Side-chain changes in a minibinder against the ankyrin repeat protein RP714

The target is putative ankyrin repeat protein RP714 from Rickettsia prowazekii, or possibly one domain of it: MPQLLTPPLSPLIIAVLNGNIEYTSELLQNGVDIDVRDKNGNSALHIAASKGYTKIATMLLLYGATIDAPNFELATPLHYAAANNYKDLTQYLLNMNANKSAVNKYN

The starting binder has 93 residues: SIKDLDKSEITILKAFIEFAKKNKKNPKKNLAKQIKMLENSIKFFLREFFGLDGEEFKLSYIDKDSEEETEDPEEVRELLKELKKELEELKAQ

Co-folded model of the target and the binder:
């Protein structure tokens, strides 16, 4: 059982990549690890921000996703929302007290 | 104007309600932060899906529109009333 302790692909990451709001909500209610990372260090919130999935980002933040966690490129979810011109999502992340200083490398 | 919400948007409203209920029953450390997170999430949701803009967003919109003659879907109106109730009870703690 060498792979059971380090799951190769988190269900939360899959649900978010697919934009599957209902499955994402189900997973969050069941208490999955919200801060799991993919190979690039992206959390579910990074992915939602980069794709403009505002409904999913809203749920992730409500359930306590780490707002200003850097990926392996030191980018935060706010960086991706701002870089892709998702204005309302960017403002929402700012209001949730995302760390603006962590964004300055890419803004 | 209030629009019909799709299933995913209803799921978000229900998640807000459950978040408030859980924090009433078992308040987390930093309850004030949890309340602020919920309030900001609600404000964003209402702005994004109901077109309510402005720097001073208030849940009073829910009260006024719910008591006025509207064409809002019954389920959405009841969920918004429940959310307002749960948020106010949480804040009173």
């Amino acid at each position: 059982m060498p792979q059971l302790l380090t799951p190769p692909l988190s269900p939360l990451i899959i649900a978010v990549l697919n934009g599957n709001i209902e499955y994402t909500s189900e997973l969050l209610q069941n208490g999955v690890d919200i801060d799991v990372r993919d190979k690039n260090g992206n959390s579910a919130l990074h992915i939602a921000a980069s794709k403009g999935y505002t409904k999913i980002a809203t749920m992730l933040l409500l359930y306590g996703a780490t707002i200003d966690a850097p990926n392996f490129e030191l980018a935060t979810p706010l960086h991706y929302a701002a870089a892709n011109n998702y204005k309302d999502l960017t403002q929402y992340l700012l209001n949730m007290n995302a760390n603006k200083s962590a964004v300055n490398k890419y803004n | 104007s209030i629009k019909d919400l799709d299933k995913s948007e209803i799921t978000i409203l229900k998640a807000f309600i459950e978040f408030a209920k859980k924090n009433k029953k078992n308040p987390k450390k930093n309850l004030a932060k949890q309340i602020k997170m919920l309030e900001n999430s609600i404000k964003f949701f209402l702005r994004e899906f109901f077109g309510l803009d402005g720097e001073e967003f208030k849940l009073s919109y829910i009260d006024k529109d719910s008591e006025e003659e509207t064409e809002d879907p019954e389920e959405v109106r009841e969920l918004l009333k429940e959310l307002k109730k749960e948020l106010e009870e949480l804040k009173a703690q």

The site lies on the target's helices, where I21, M59, L62, Y63, Y92 and M96 offer nonpolar or aromatic surface alongside T54, T58 and the charged E22, K55 and D88. The binder faces it with two helices. All structures and effects on binding here are computed, not measured. Each mutant is made from, and compared with, the best design so far, called the template.

Binder I12, in helix 1, rests against target K55 and M59. Is I12D likely to strengthen binding?

Prediction: No, probably neutral. D12 forms a salt bridge with K55 and the binder sits differently, so the charge pair may offset the lost nonpolar contact.

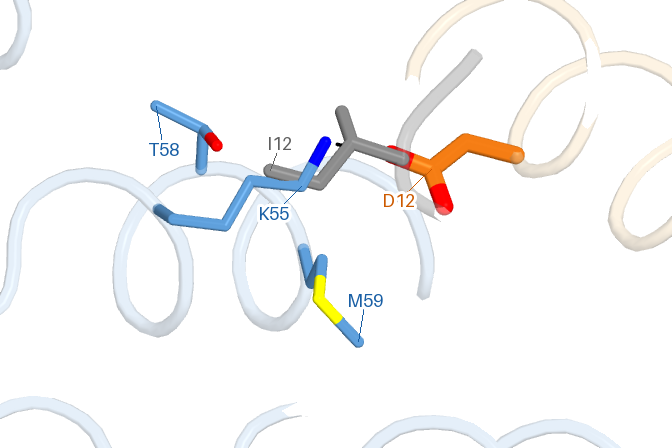
I12D near target K55, T58 and M59, with the old side chain gray, the new one orange and target residues blue. These views use one predicted model apiece and draw its polar contacts as dashes; a bond that most other predictions lack is treated as absent in the text.

Binder I12 touches target K55 and M59, and F16 touches target T58 and L62. In helix 2, L38 grazes target L62 and S41 hydrogen-bonds to target Y92. Does combining I12Q, F16G, L38M and S41F help or hurt?

Prediction: Hurts, badly. The binder cannot be placed reliably. Glycine removes an aromatic ring and tends to destabilize helices, but any of the four changes could be responsible.

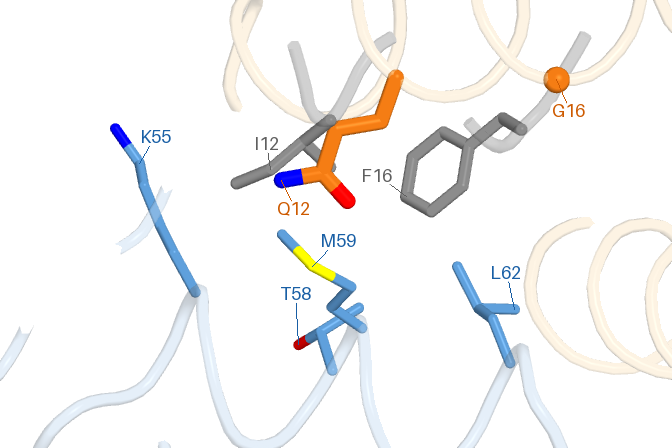
I12Q and F16G near target K55, T58, M59 and L62.

Binder loop residue D6 pairs with target K55, helix 1 residue A15 brushes target L62 and Y63, and helix 2 residues M37 and N40 meet target M96. Is the D6W, A15M, M37F, N40W mutant worth pursuing for binding?

Prediction: No, it is expected to bind far worse. No trustworthy pose emerges. Four larger side chains may crowd the interface, and tryptophan cannot keep the salt bridge.

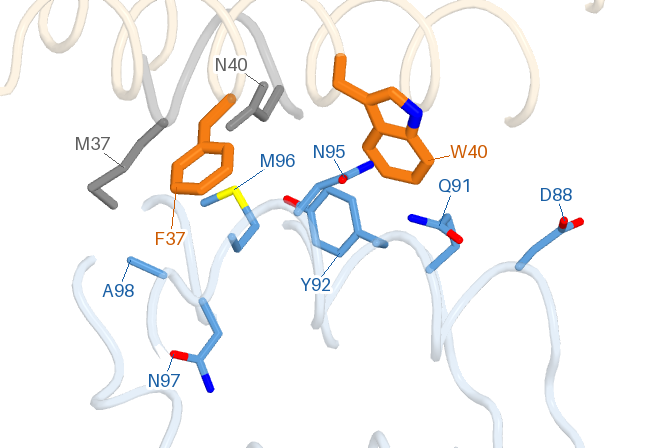
N40W and M37F near target Y92, N95 and M96.

Binder K22, in helix 1, just reaches target Q29, while F44, in helix 2, lies against target T54, D88 and Y92. Are K22Y and F44V likely to strengthen binding?

Prediction: No, they probably weaken it greatly. The pose is uncertain. Valine may be too short to replace the ring, though its effect is not separated from that of K22Y.

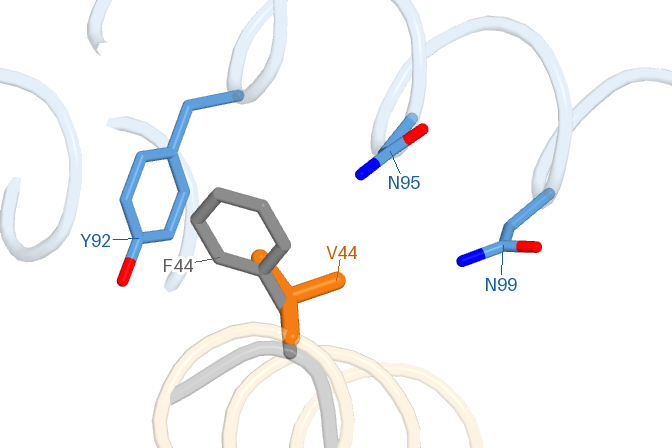
F44V with target Y92, N95 and N99, the old binder laid onto the new pose.

Binder F44 can also be changed alone at its contact with target T54, D88 and Y92. Does F44L help or hurt?

Prediction: Hurts. There is no dependable pose from which to read contacts. Leucine offers less surface than phenylalanine, which may matter in this template.

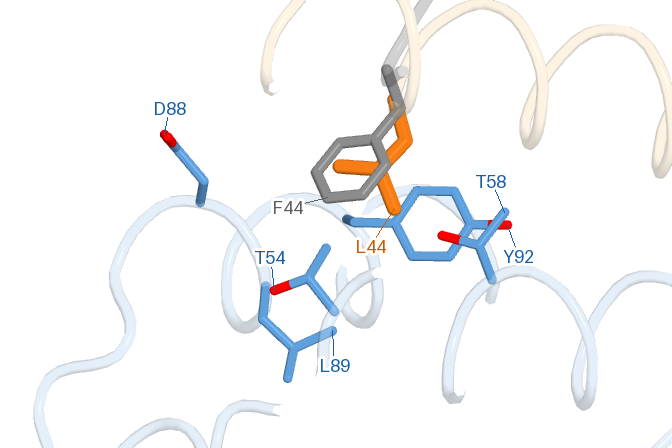
F44L near target T54, D88 and Y92.

Binder I12 meets target K55 and M59, and binder A15 skims L62 and Y63. In helix 2, N40 meets target M96, and F44 meets target T54, D88 and Y92. Is the I12Q, A15T, N40H, F44I mutant worth pursuing?

Prediction: No, modelled binding is far worse, with no clear placement. Making helix 1 more polar while reshaping helix 2 may disturb both halves of the interface.

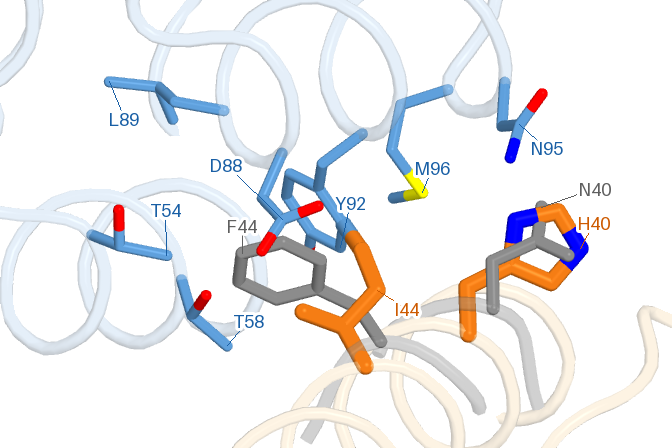
F44I and N40H near target T54, D88, Y92 and M96.

Binder E9, in helix 1, lies along target K55 and forms a salt bridge with it, while binder F44 covers target T54, D88 and Y92. Are E9D and F44L likely to strengthen binding?

Prediction: Yes, likely by a wide margin, and this mutant becomes the template. D9 keeps the bridge and L44 keeps all three neighbors. Binder T11, A15 and M37 gain contacts with target I21, M59 and L62, respectively. Since F44L alone hurts, E9D makes the difference when leucine is present, perhaps because the shorter acid lets the helices settle closer. E9D alone is untested.

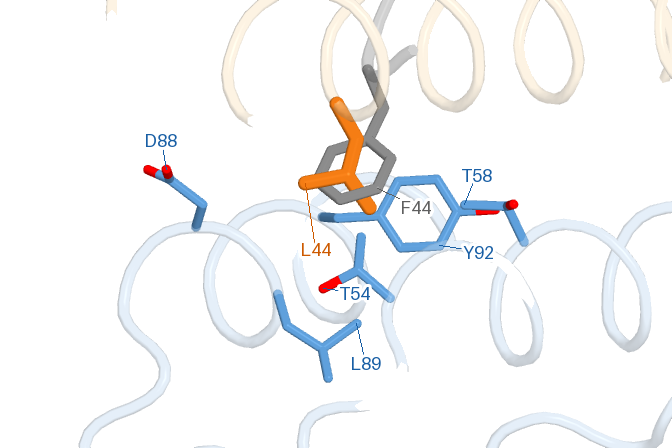
F44L among target T54, T58, D88, L89 and Y92.

In helix 1, binder K7 touches target E22 and binder A15 touches target M59. Does pairing K7E with A15K help or hurt?

Prediction: Hurts, severely. E7 has no stable contact, K15 reaches target Q29, and the pose shifts, taking binder S8 and T11 off target I21. E22 may repel the new acid, and lysine may suit the nonpolar surface around M59 poorly.

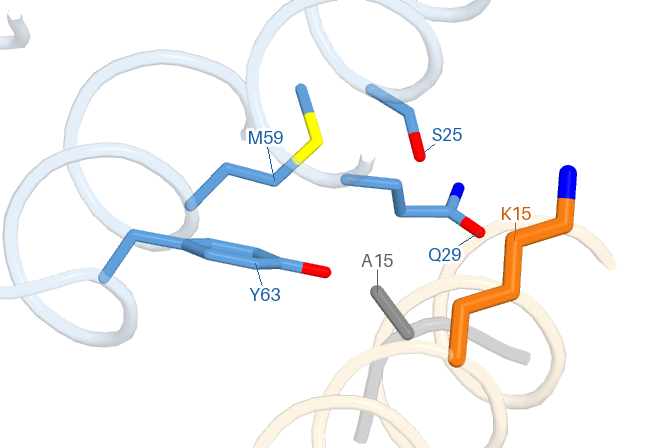
A15K near target S25, Q29, M59 and Y63.

Binder I12 now rests on target M59. Is the I12E mutant worth pursuing for binding?

Prediction: No, it is expected to bind worse. E12 forms a salt bridge with target K55, but binder D6 loses its own bridge and S8 its hydrogen bond to that lysine. As with I12D, an acid here brings no net gain, and this one seems to compete with existing partners.

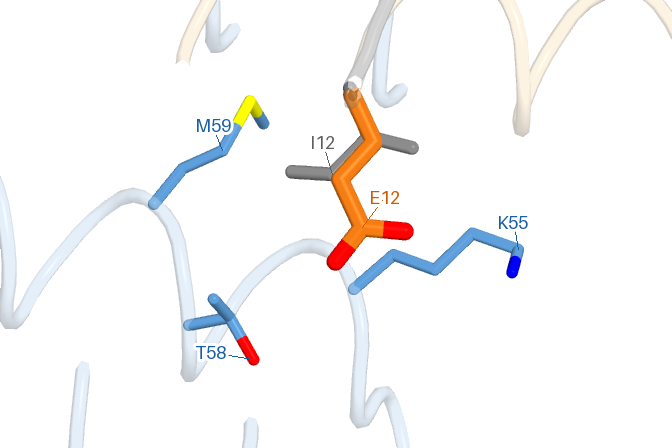
I12E near target K55, T58 and M59.

Binder K7 contacts target E22, and T11, a helical turn along, contacts target I21 and E22. Are K7R and T11M likely to strengthen binding?

Prediction: No, they probably weaken it. R7 gains a salt bridge to E22, but M11 moves to target S25, and binder K33 comes near target K100. Lost contact with I21 and the like charges may outweigh the bridge.

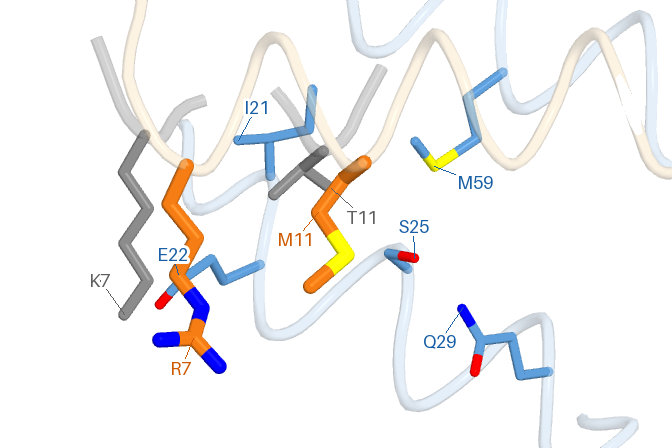
T11M and K7R near target I21, E22 and S25.

Binder S8, in helix 1, touches target I21 and makes hydrogen bonds with K55 and, through backbone, E22. Binder S41 touches target L62 and hydrogen-bonds to Y92. Does combining S8M and S41F help or hurt?

Prediction: Hurts, by a lot. The binder takes another pose, with M8 against K55 and F41 lacking a consistent partner. Both hydroxyls are gone, and the bulkier replacements probably fit poorly.

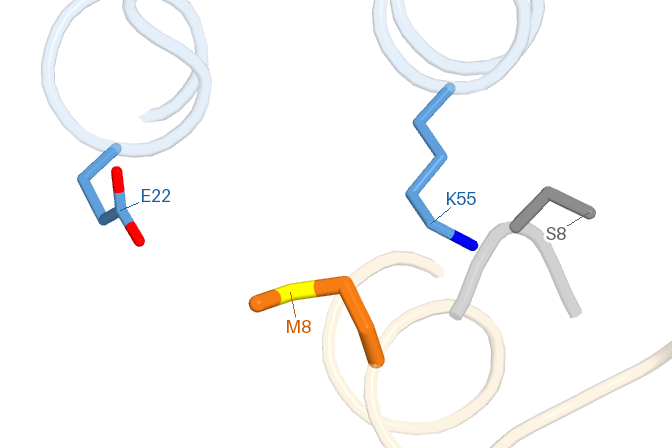
S8M with target E22 and K55, the old binder laid onto the new pose.

Binder N23, in helix 1, makes no lasting target contact. Is the N23Q mutant worth pursuing?

Prediction: Not for binding, which is computed to be about unchanged. Q23 also stays off the target, and a few contacts lost elsewhere have little apparent cost. The template keeps N23.

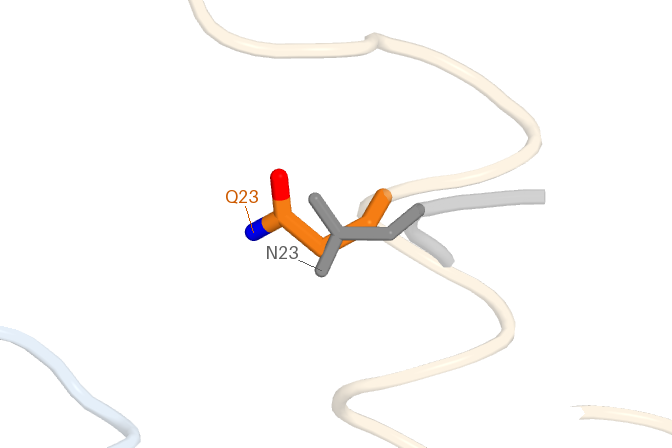
N23Q, with no target residue close enough to draw.

Binder A15 sits against target M59. Is A15V likely to strengthen binding?

Prediction: Yes, likely, and V15 joins the template. It still touches M59, although binder D6 loses its bridge to target K55. A modestly larger nonpolar side chain probably covers the methionine better.

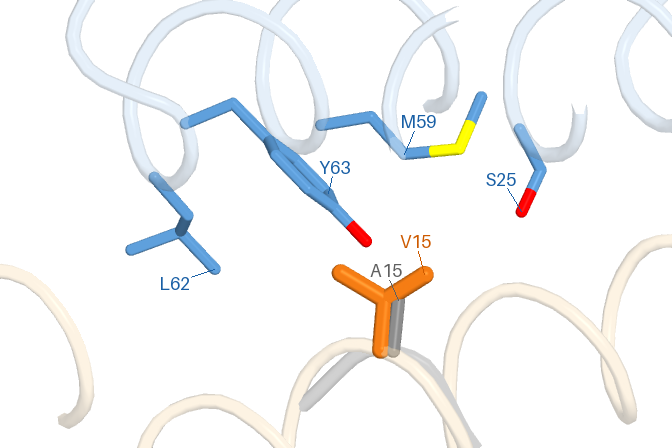
A15V near target M59, L62 and Y63.

Binder T11 touches target I21, and binder I12 touches K55 and M59. The binder's loop residue K28 has no regular partner, while its helix 2 residue R47 pairs with target D88. Does the set T11I, I12L, K28G and R47K help or hurt?

Prediction: Neither, so the template stays. I11 meets target I21 and E22, L12 meets K55 and T58, and K47 keeps the bridge. Binder V15 gains target L62 and Y63, but binder M37 loses L62 and S41 loses T58, so gains and losses may cancel.

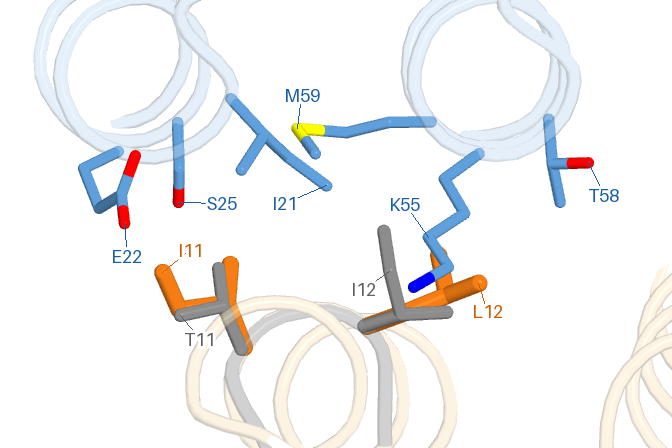
T11I and I12L near target I21, E22, K55 and T58.

The template still has I12 against target K55 and M59, and R47 paired with target D88. Is the mutant with only I12L and R47K worth pursuing?

Prediction: Not for binding, which is modelled as much the same. L12 trades M59 for target T58, and K47 lies against D88 with the bridge intact. Both changes preserve side-chain character, which probably explains the tolerance.

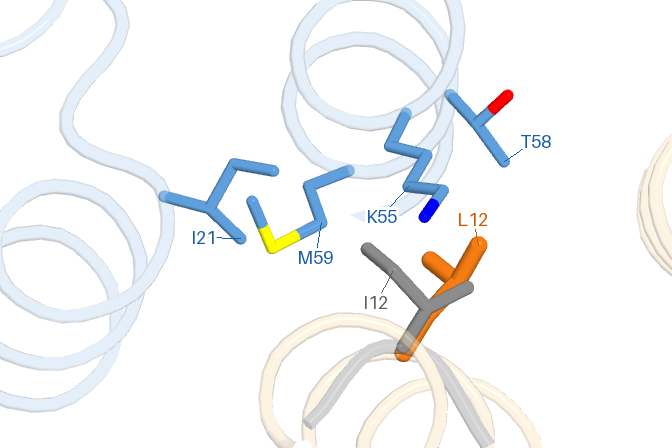
I12L near target I21, K55, T58 and M59.

In helix 1, K7 touches target E22, I12 touches target K55 and M59, and F19 touches target L62. Binder S41 meets target T58 and hydrogen-bonds to Y92. Are K7Y, I12W, F19M and S41L likely to strengthen binding?

Prediction: No, they probably weaken it sharply. In a different pose, Y7 has no stable partner, W12 meets target T54 and K55, M19 moves to I21, E22 and M59, and L41 meets L62. Extra bulk at 12 and 41 may prevent the earlier fit.

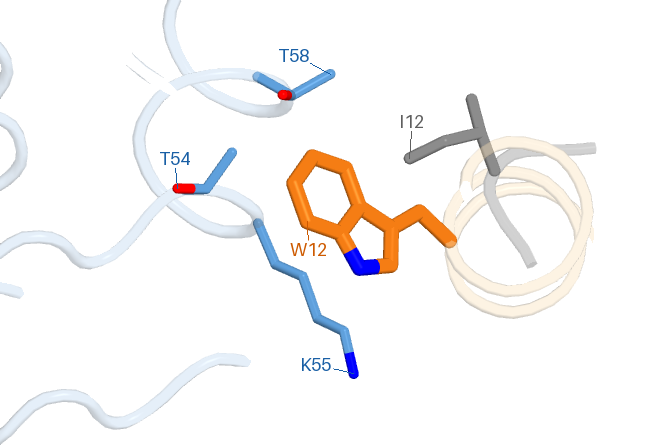
I12W with target T54, K55 and T58, the old binder laid onto the new pose.

Binder T11 contacts target I21, I12 contacts target K55 and M59, R47 pairs with target D88, and F49, in helix 2, leans on K55. Does combining T11I, I12L, R47K and F49N help or hurt?

Prediction: Helps, slightly, and all four changes are kept. I11 covers target I21 and E22, L12 meets K55 and T58, K47 holds D88, and binder D6 regains K55. N49 has no consistent target contact. The earlier neutral mutant with K28G shares the other three changes, so the edge may come from F49N or from keeping K28. The contacts do not clearly explain it.

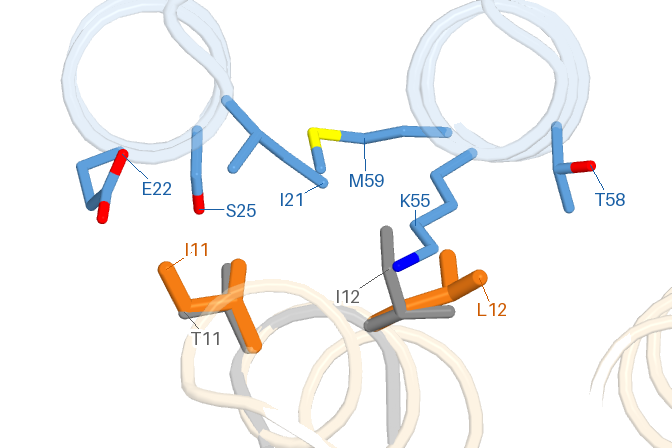
T11I and I12L beside target I21, E22, K55, T58 and M59.

This last mutant is the best overall, with a confidently modelled interface and far better predicted binding than the start. It carries E9D, T11I, I12L, A15V, F44L, R47K and F49N: SIKDLDKSDIILLKVFIEFAKKNKKNPKKNLAKQIKMLENSIKLFLKENFGLDGEEFKLSYIDKDSEEETEDPEEVRELLKELKKELEELKAQ

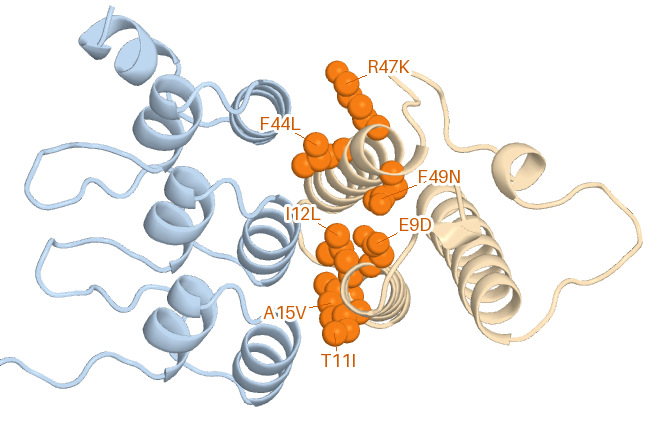
The final complex, with the target pale blue, the binder pale orange and side chains that differ from the start as orange spheres.

Against this target, the predictions favor a nonpolar face on binder helix 1: isoleucine or leucine at 12 and valine at 15, with F16 and F19 retained, covering target T58, M59, L62 and Y63. Position 11 accepts threonine or isoleucine against target I21. Binder D6, S8 and D9 supply polar partners for target K55, while K7 sits by target E22. On helix 2, they favor keeping M37 and N40 against target M96, a small hydrogen-bonding S41 at target Y92, and a positive residue at 47 for target D88. Leucine at 44, against target T54 and Y92, is favored only together with D9.

The predictions give no reason to add an acid at 12. They disfavor mutants with bulky residues at 8 or 41, long ones at 11 or 15, an acid at 7, glycine at 16, or valine or isoleucine at 44, though each of those warnings rests on several changes made together.